The target is the ribosomal silencing factor RsfS from Desulfomonile tiedjei: MAPEKTSKEKAEVFLRSALFKKAVDPVLIRLEKLTSLTDYFLIVSAGSGKQVKAIAEAIMQEAHDLGIPRLSAEGVQQGSWALLDYGDVIVHVFQKAVREFYDLEGLWAEAPREEFSRDLKEEIEAGANSPEEEDDWD

The starting binder was a nanobody of 116 residues: QVQLVESGGGLVRTGGSLRLSCAASGSSSSIYGFKWYRQAPGLQREWIATIISYSLPLYASSVEGRFTGSRENEETVYLYLNNLEPEDTAVYYCEVLDTSTDESYWGQGTQVTVSS

Folding the sequences together gives this model.
């Protein structure tokens, strides 16, 4: 029997797919002991609705290939805010202005933010150093 | 330009209910979602609910279970205030995001007063 992924490991798999599609500003919020809704929110930003859709579809394809079941997917085609519910991890892919408007991070300001693994931290930092080409996503 | 009108406020007794409405109008139809806030005299404005058409509504812990938001259509949202307490006395505001401009807009507010 293959080892089961932890909820954090699932979130990092999802983040790798998102970063491949140039998602930015990832945040991982740990909710495990604060609510029964889920264990983690993974939140990322995109520069356009087309990019939101591309990121969400990349995550869904990777999860499918790994046998990670999805409970629901909402907002993918509209591209303002895609919500991918995997049970113990909920992924939020936002356009930047929508992320600020909805402000999930403010709602959960007291919840701990999780550190990403070292290689992901380095990949996140590399993407932040070249934001203009990511903002031109069409 | 988007214009917002809140309505439905009034005076109610403790334990009562009200339905607030927020109606958006103007030159843009790219309204993403609605947020509700309230501000009691001398206090900072408090977020209380976020309502969008295709996703779970969110509520502040102070009102969860008592307030329910629903979206009538793309331009109108309701906030049902149940089991009201004197601490719910405030001016209630709504805010919308127009995704065509990435700008948000506010209404002028509607007064809710809860008496013992």
């Amino acid at each position: 029997m293959a080892p089961e992924k932890t909820s954090k490991e699932k979130a990092e798999v999802f983040l790798r797919s998102a970063l491949f599609k140039k998602a930015v500003d990832p945040v991982l919020i740990r909710l495990e002991k604060l609510t029964s809704l889920t264990d983690y929110f993974l939140i990322v930003s995109a520069g356009s609705g087309k990019q939101v859709k591309a990121i969400a579809e990349a995550i869904m394809q990777e999860a499918h290939d790994l046998g990670i079941p999805r409970l629901s997917a909402e907002g993918v085609q509209q591209g303002s805010w895609a919500l991918l519910d995997y049970g113990d991890v909920i992924v939020h892919v936002f356009q930047k202005a929508v992320r600020e408007f909805y402000d999930l991070e403010g709602l959960w300001a007291e919840a701990p933010r999780e550190e990403f693994s070292r290689d992901l931290k380095e990949e996140i930092e590399a993407g932040a150093n070249s934001p203009e080409e990511e903002d031109d996503w069409d | 330009q988007v214009q917002l009108v809140e309505s439905g406020g009034g005076l109610v007794r403790t334990g009562g209910s009200l339905r607030l409405s927020c109606a958006a109008s103007g030159s843009s139809s790219s309204i993403y979602g609605f947020k509700w806030y309230r501000q009691a005299p001398g206090l900072q404005r408090e977020w209380i609910a976020t309502i969008i058409s295709y996703s779970l509504p969110l509520y502040a812990s102070s009102v969860e279970g008592r307030f329910t938001g629903s979206r009538e259509n793309e331009e109108t949202v309701y906030l049902y205030l149940n089991n009201l307490e004197p601490e719910d006395t405030a001016v209630y505001y709504c805010e919308v995001l127009d995704t065509s401009t990435d700008e948000s807009y506010w209404g002028q507010g509607t007064q809710v007063t809860v008496s013992s």

Residues are numbered sequentially along each chain, without an antibody numbering scheme. All structures and changes in binding described here were computed from modelled interfaces, and none was measured.

The site combined a helical stretch of the target, carrying A97, V98, F101, Y102, L104 and L107, with neighbouring strands and loops around E74, S80 and W81. The nanobody's CDR3 lay against the A97 to F101 end, its CDR2 ran from W81 across to L104, and its framework W47 rested on L107. CDR1 reached target S80 and F101.

The first mutant combined Y54E and Y59N in CDR2 with L97V in CDR3. Binder Y54 had leaned on target E74, G75 and W81 and hydrogen bonded to the W81 backbone. Y59 had no lasting contact, and L97 lay against target V98 and F101. The combination was predicted to be deleterious, and the starting design remained the current lead. No reliable binding pose emerged. A glutamate beside target E74 could be repelled, and valine has less reach than leucine, but neither effect was isolated.

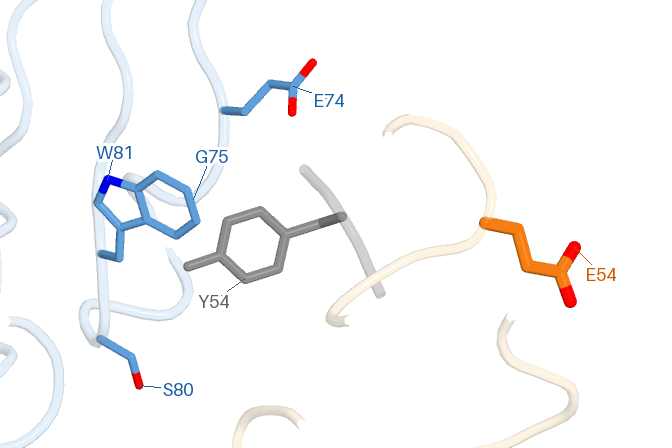
Y54E, laid onto the earlier design's pose near target E74, G75, S80 and W81, with the old side chain in gray, the new one in orange and target residues in blue. Only one of the repeated predictions is pictured each time, with dashes for its possible hydrogen bonds; only those that persist from model to model count as bonds in the text.

L58S replaced a CDR2 leucine that sat against target L104. This substitution was predicted to be beneficial, and the mutant became the current lead. The serine touched target L107 and the whole pose shifted. Binder Y32 gained target Y102 and binder T99 gained S80, while T50 left Y102 and Y54 lost both G75 and its hydrogen bond to W81. The gain may have come from the nanobody settling differently, though this exchange of contacts does not clearly explain it.

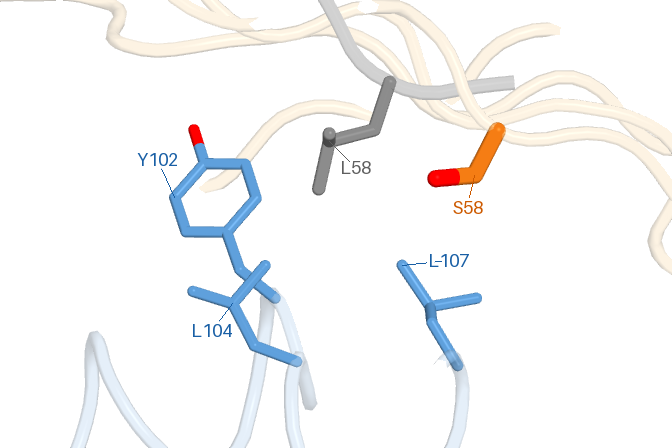
L58S with target Y102, L104 and L107.

Next came I31H in CDR1, with L56F and S58F in CDR2. Binder I31 had no consistent partner, L56 touched target L37, and S58 touched L107. The prediction was beneficial, so all three were carried forward. H31 now met target Q78 and S80. F56 lay against target L37, L83 and I90, and F58 against L37, F41, L104 and L107. The pose moved again, bringing binder T50 and the I51 backbone to target Y102 and I52 to L104, while Y32 lost its packing. The phenylalanines plausibly covered a hydrophobic patch that the smaller residues had left open, although the credit belongs to the set.

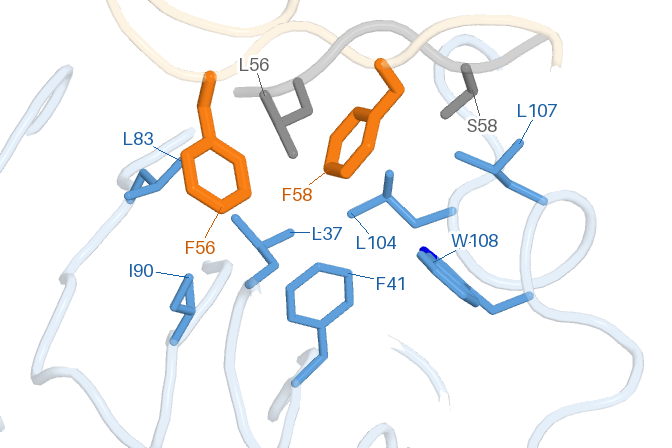
S58F and L56F with target L37, F41, L83, I90, L104, L107 and W108.

Another mutant carried H31I, F58W and L97R. In the current lead, H31 touched target Q78 and S80, F58 covered the patch around F41 and L104, and L97 rested on V98 and F101. The predicted effect was strongly deleterious, and the model could not place the binder with confidence. Tryptophan may have been too large for the patch, and arginine put a charge against nonpolar side chains. Either, or the loss of the histidine, could have contributed.

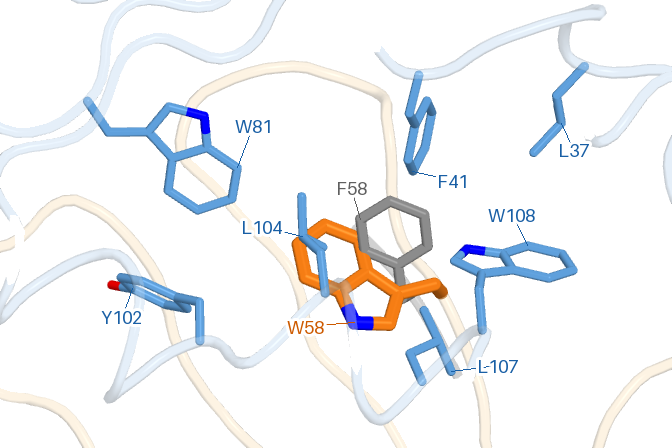
F58W with target L37, F41, W81, Y102, L104, L107 and W108.

K35D changed a CDR1 lysine that lay along target F101 and hydrogen bonded to its backbone. On its own, it was predicted to be severely deleterious, leaving no dependable pose. Lysine can rest its long carbon chain on a ring while donating a hydrogen bond to a backbone carbonyl. Aspartate is short and cannot donate that bond, so it probably failed at both jobs.

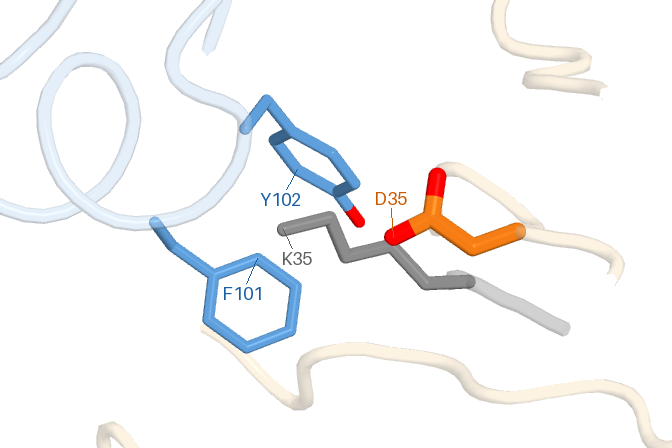
K35D with target F101 and Y102.

I52M altered a CDR2 residue that touched target W81, Y102 and L104 and made a backbone hydrogen bond to W81. The model predicted a beneficial effect, and this mutant became the current lead. Methionine kept Y102 and L104 and extended to the target's strand residues H92 and F94. Its longer, unbranched side chain probably reached into a recess that isoleucine could not fill.

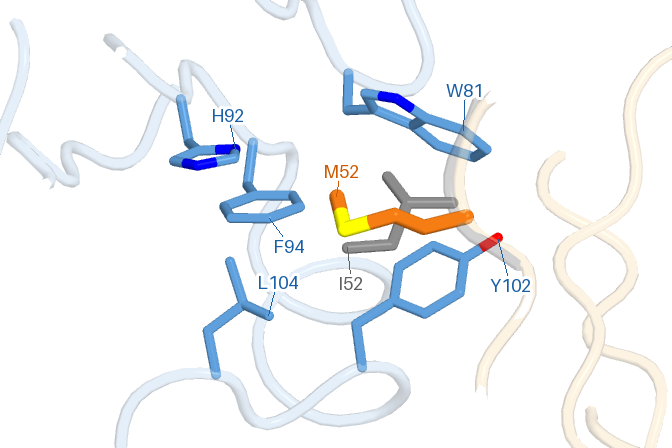
I52M with target W81, H92, F94, Y102 and L104.

I51V and P57M in CDR2 were then paired with D102G in CDR3. The backbone of binder I51 had bonded to target Y102, P57 had no regular contact, and binder D102 lay against target A97. Together they were predicted to be beneficial, and all were kept. V51 only grazed target Y102, G102 only grazed A97, and M57 found no steady partner. The gains appeared elsewhere: binder H31 hydrogen bonded to target Q78, S53 bonded to E74, and F56 reached F41. Removing a proline and adding a glycine may have let the loops adjust, but no single substitution can be credited.

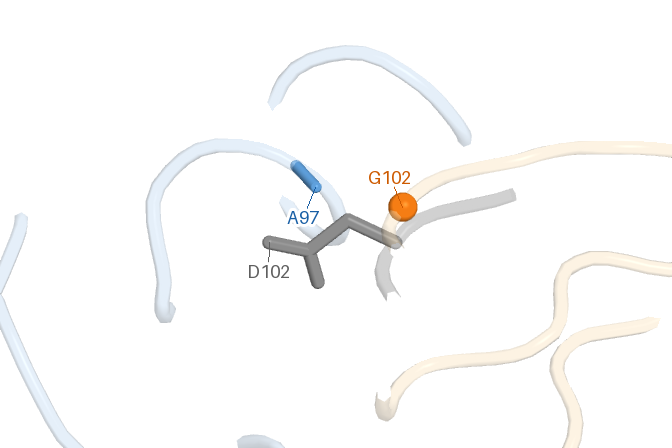
D102G with target A97.

The following mutant joined S53V in CDR2 to E95Y and L97F in CDR3. Binder S53 had hydrogen bonded to target E74, E95 had touched F101, and L97 had touched V98 and F101. This set came out as deleterious in the prediction. V53 lay against target E74, W81 and L83, Y95 stayed on F101, and F97 added A97. Binder T99 also reached target W81. However, valine could not keep the serine's hydrogen bond, and the bond from the binder's F34 backbone to target Y102 disappeared. The extra packing apparently did not make up for the polar losses.

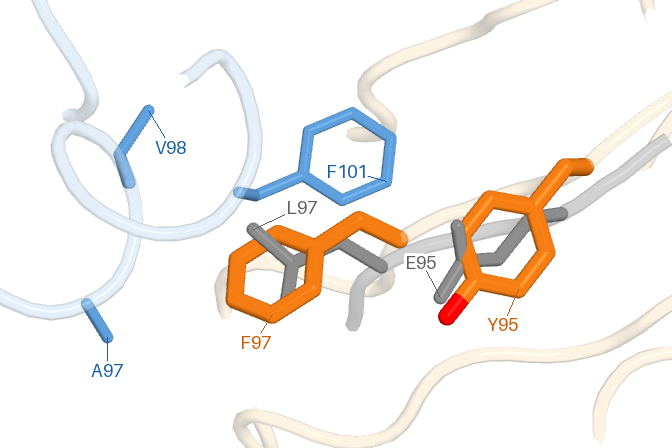
L97F and E95Y with target A97, V98 and F101.

F58A removed the CDR2 ring that covered target F41, L104 and L107. The substitution was predicted to be deleterious. Alanine merely brushed target L107 and W108, which suggests that the ring's coverage mattered in this pose. Serine had earlier improved on leucine here, but that was before the pose shifted and F56 arrived, so the value of bulk seems to depend on the surroundings.

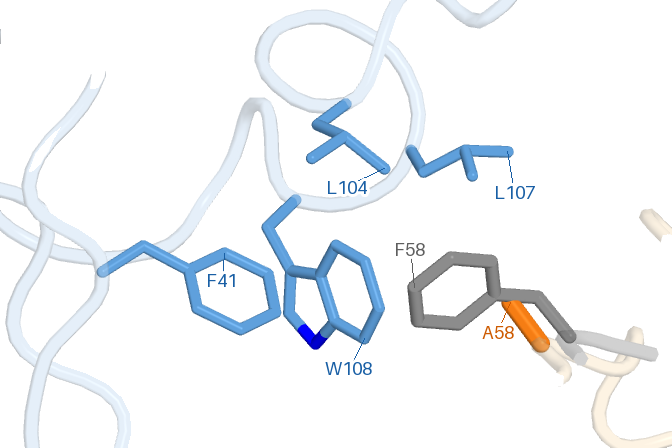
F58A with target F41, L104, L107 and W108.

S104A trimmed a CDR3 serine that touched target F101. Its predicted effect was neutral, and the current lead stayed as it was. Alanine kept only a faint contact with F101, so the hydroxyl probably contributed little.

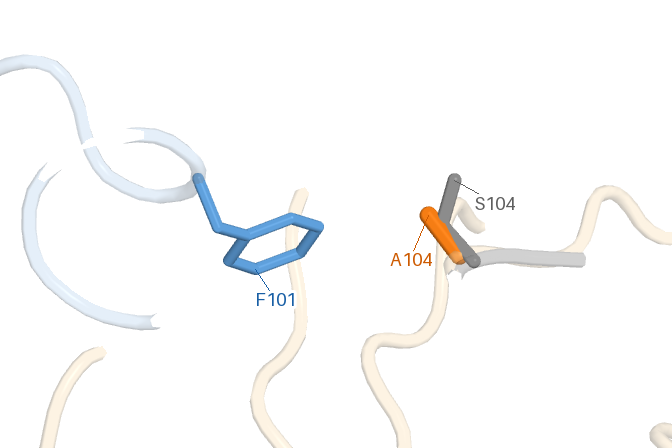
S104A with target F101.

Y32F took the hydroxyl off a CDR1 tyrosine that by now only skimmed target W81 and Y102. This mutant was predicted to be neutral and was not adopted. Phenylalanine skimmed the same residues, as would be expected at the margin of the interface.

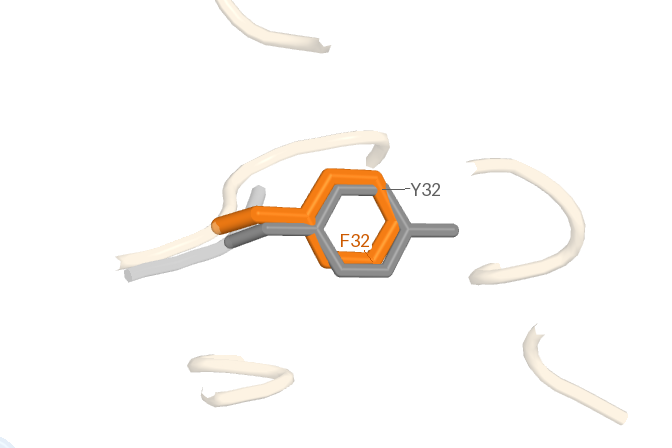
Y32F, with no target residue close enough to be drawn.

F34L changed a CDR1 residue whose contact was a backbone hydrogen bond to target Y102. The model judged it deleterious. L34 had no stable contact, and the hydrogen bonds from the binder's S55 backbone to target E74 and from T99 to S80 also vanished. Since leucine has the same backbone, the ring probably helped support the loops from within the nanobody.

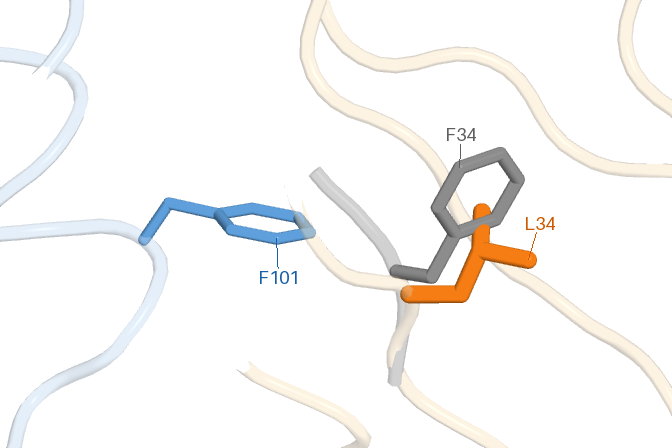
F34L with target F101.

V96I enlarged a CDR3 residue that had only a glancing contact with target F101. A deleterious effect was predicted. Isoleucine touched F101 just as lightly, but the backbone bonds from binder F34 to target Y102 and from Y54 and S55 to E74 were lost. The added bulk may have nudged the nanobody's internal packing and moved those loops.

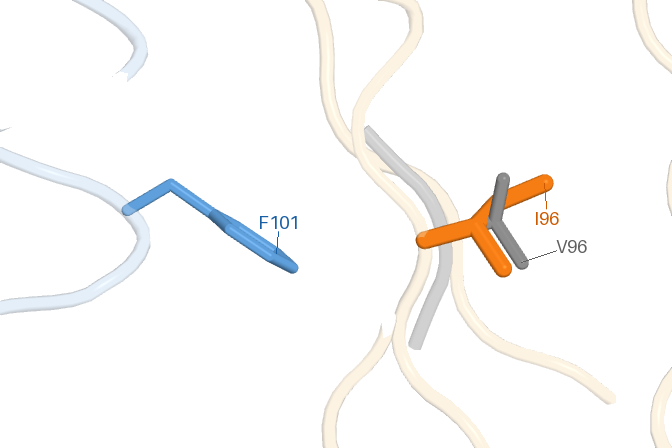
V96I with target F101.

L97D swapped the CDR3 leucine on target V98 and F101 for an aspartate. The prediction was strongly deleterious, with no trustworthy pose. Burying a carboxylate against these nonpolar residues would be costly, and the leucine's packing would be lost too. Valine, arginine and phenylalanine had also appeared here in unfavourable mutants, though always alongside other substitutions.

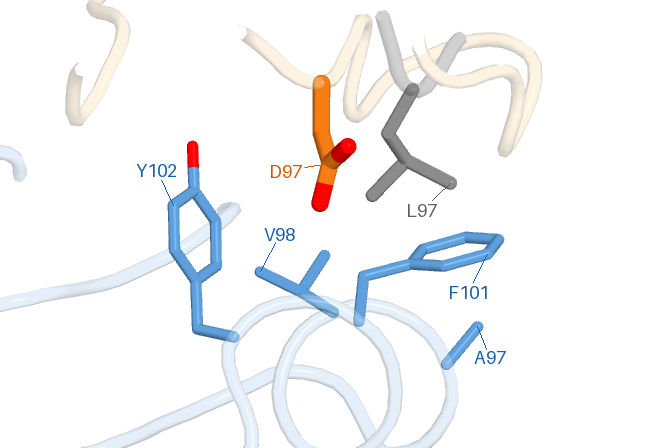
L97D with target A97, V98, F101 and Y102.

T50K and M52V in CDR2 were combined with E95I in CDR3. Binder T50 had touched target Y102, and E95 had touched F101. M52 lay among target W81, H92, F94, Y102 and L104, with a backbone bond to Y102. Overall the mutant was predicted to be neutral, so the current lead was retained. V52 packed only against Y102, with a backbone bond to W81, while K50 added hydrogen bonds to the backbone of target Y102 and D103. I95 stayed on F101, and binder H31 switched its bond from target Q78 to S80. The new polar contacts may have offset the shallower packing at position 52.

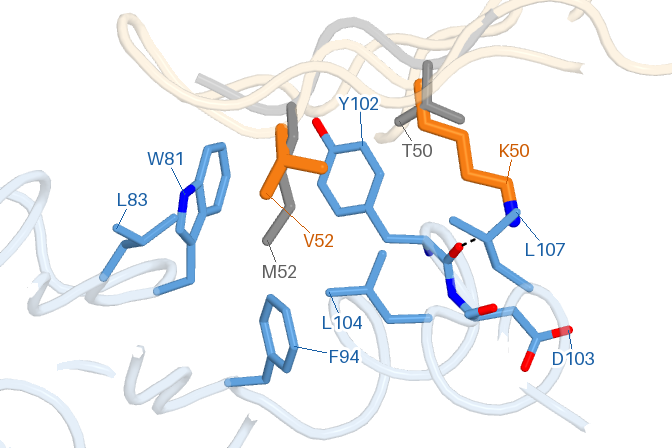
M52V and T50K with target W81, L83, F94, Y102, D103, L104 and L107.

M52I and F58L in CDR2 came with G102D in CDR3, each restoring a starting residue. Binder M52 had filled the recess by target H92 and F94, F58 had covered F41, L104 and L107, and G102 had grazed A97. The predicted outcome was neutral, and the substitutions were not kept. I52 packed only against target Y102, L58 made light contacts, and the binder's F34 backbone bond was lost. In return, binder D102 settled on target A97 and S53 packed against E74. These contacts do not explain why so much lost packing cost so little.

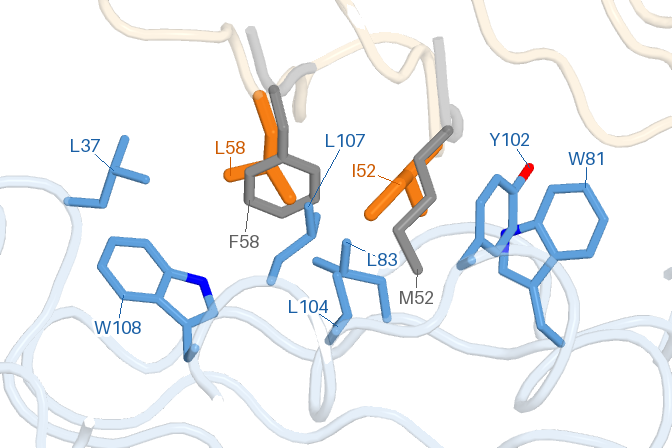
M52I and F58L with target L37, W81, L83, Y102, L104, L107 and W108.

The best design overall carried I31H, I51V, I52M, L56F, P57M, L58F and D102G. It was predicted to be a large improvement on the start, with a confidently modelled interface: QVQLVESGGGLVRTGGSLRLSCAASGSSSSHYGFKWYRQAPGLQREWIATVMSYSFMFYASSVEGRFTGSRENEETVYLYLNNLEPEDTAVYYCEVLDTSTGESYWGQGTQVTVSS

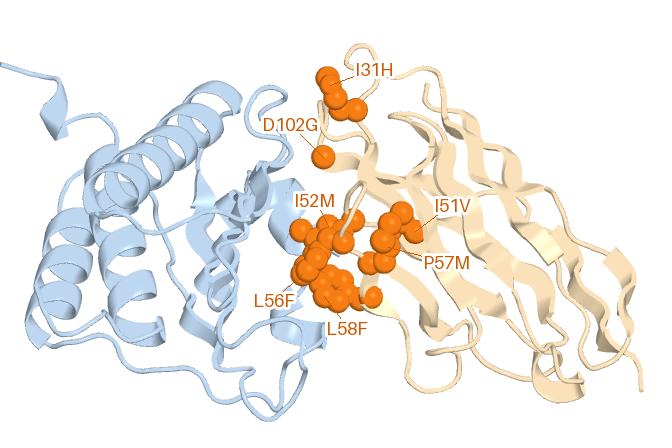
The whole final complex, with the target in pale blue, the binder in pale orange and the side chains that differ from the start as orange spheres.

Against this target, the predictions favor a firm hold on F101, with a lysine at binder position 35 to bond to its backbone and a leucine at 97 to cover it and V98. They favor hydrophobic side chains in CDR2: methionine at 52 reaching target H92 and F94, and phenylalanines at 56 and 58 over F41, L83, I90, L104 and L107. There was some latitude here, since smaller residues at 52 and 58 were tolerated in certain combinations.

Around that core, the favored design placed hydrogen bonds from binder H31 to target Q78, from residues 53 to 55 to E74, and from T99 to S80. Binder positions 32 and 104 accepted small changes, whereas F34 and V96 seemed best left alone to support the loops. The predictions argue against alanine at 58 in this pose, and most strongly against aspartate at 35 or 97.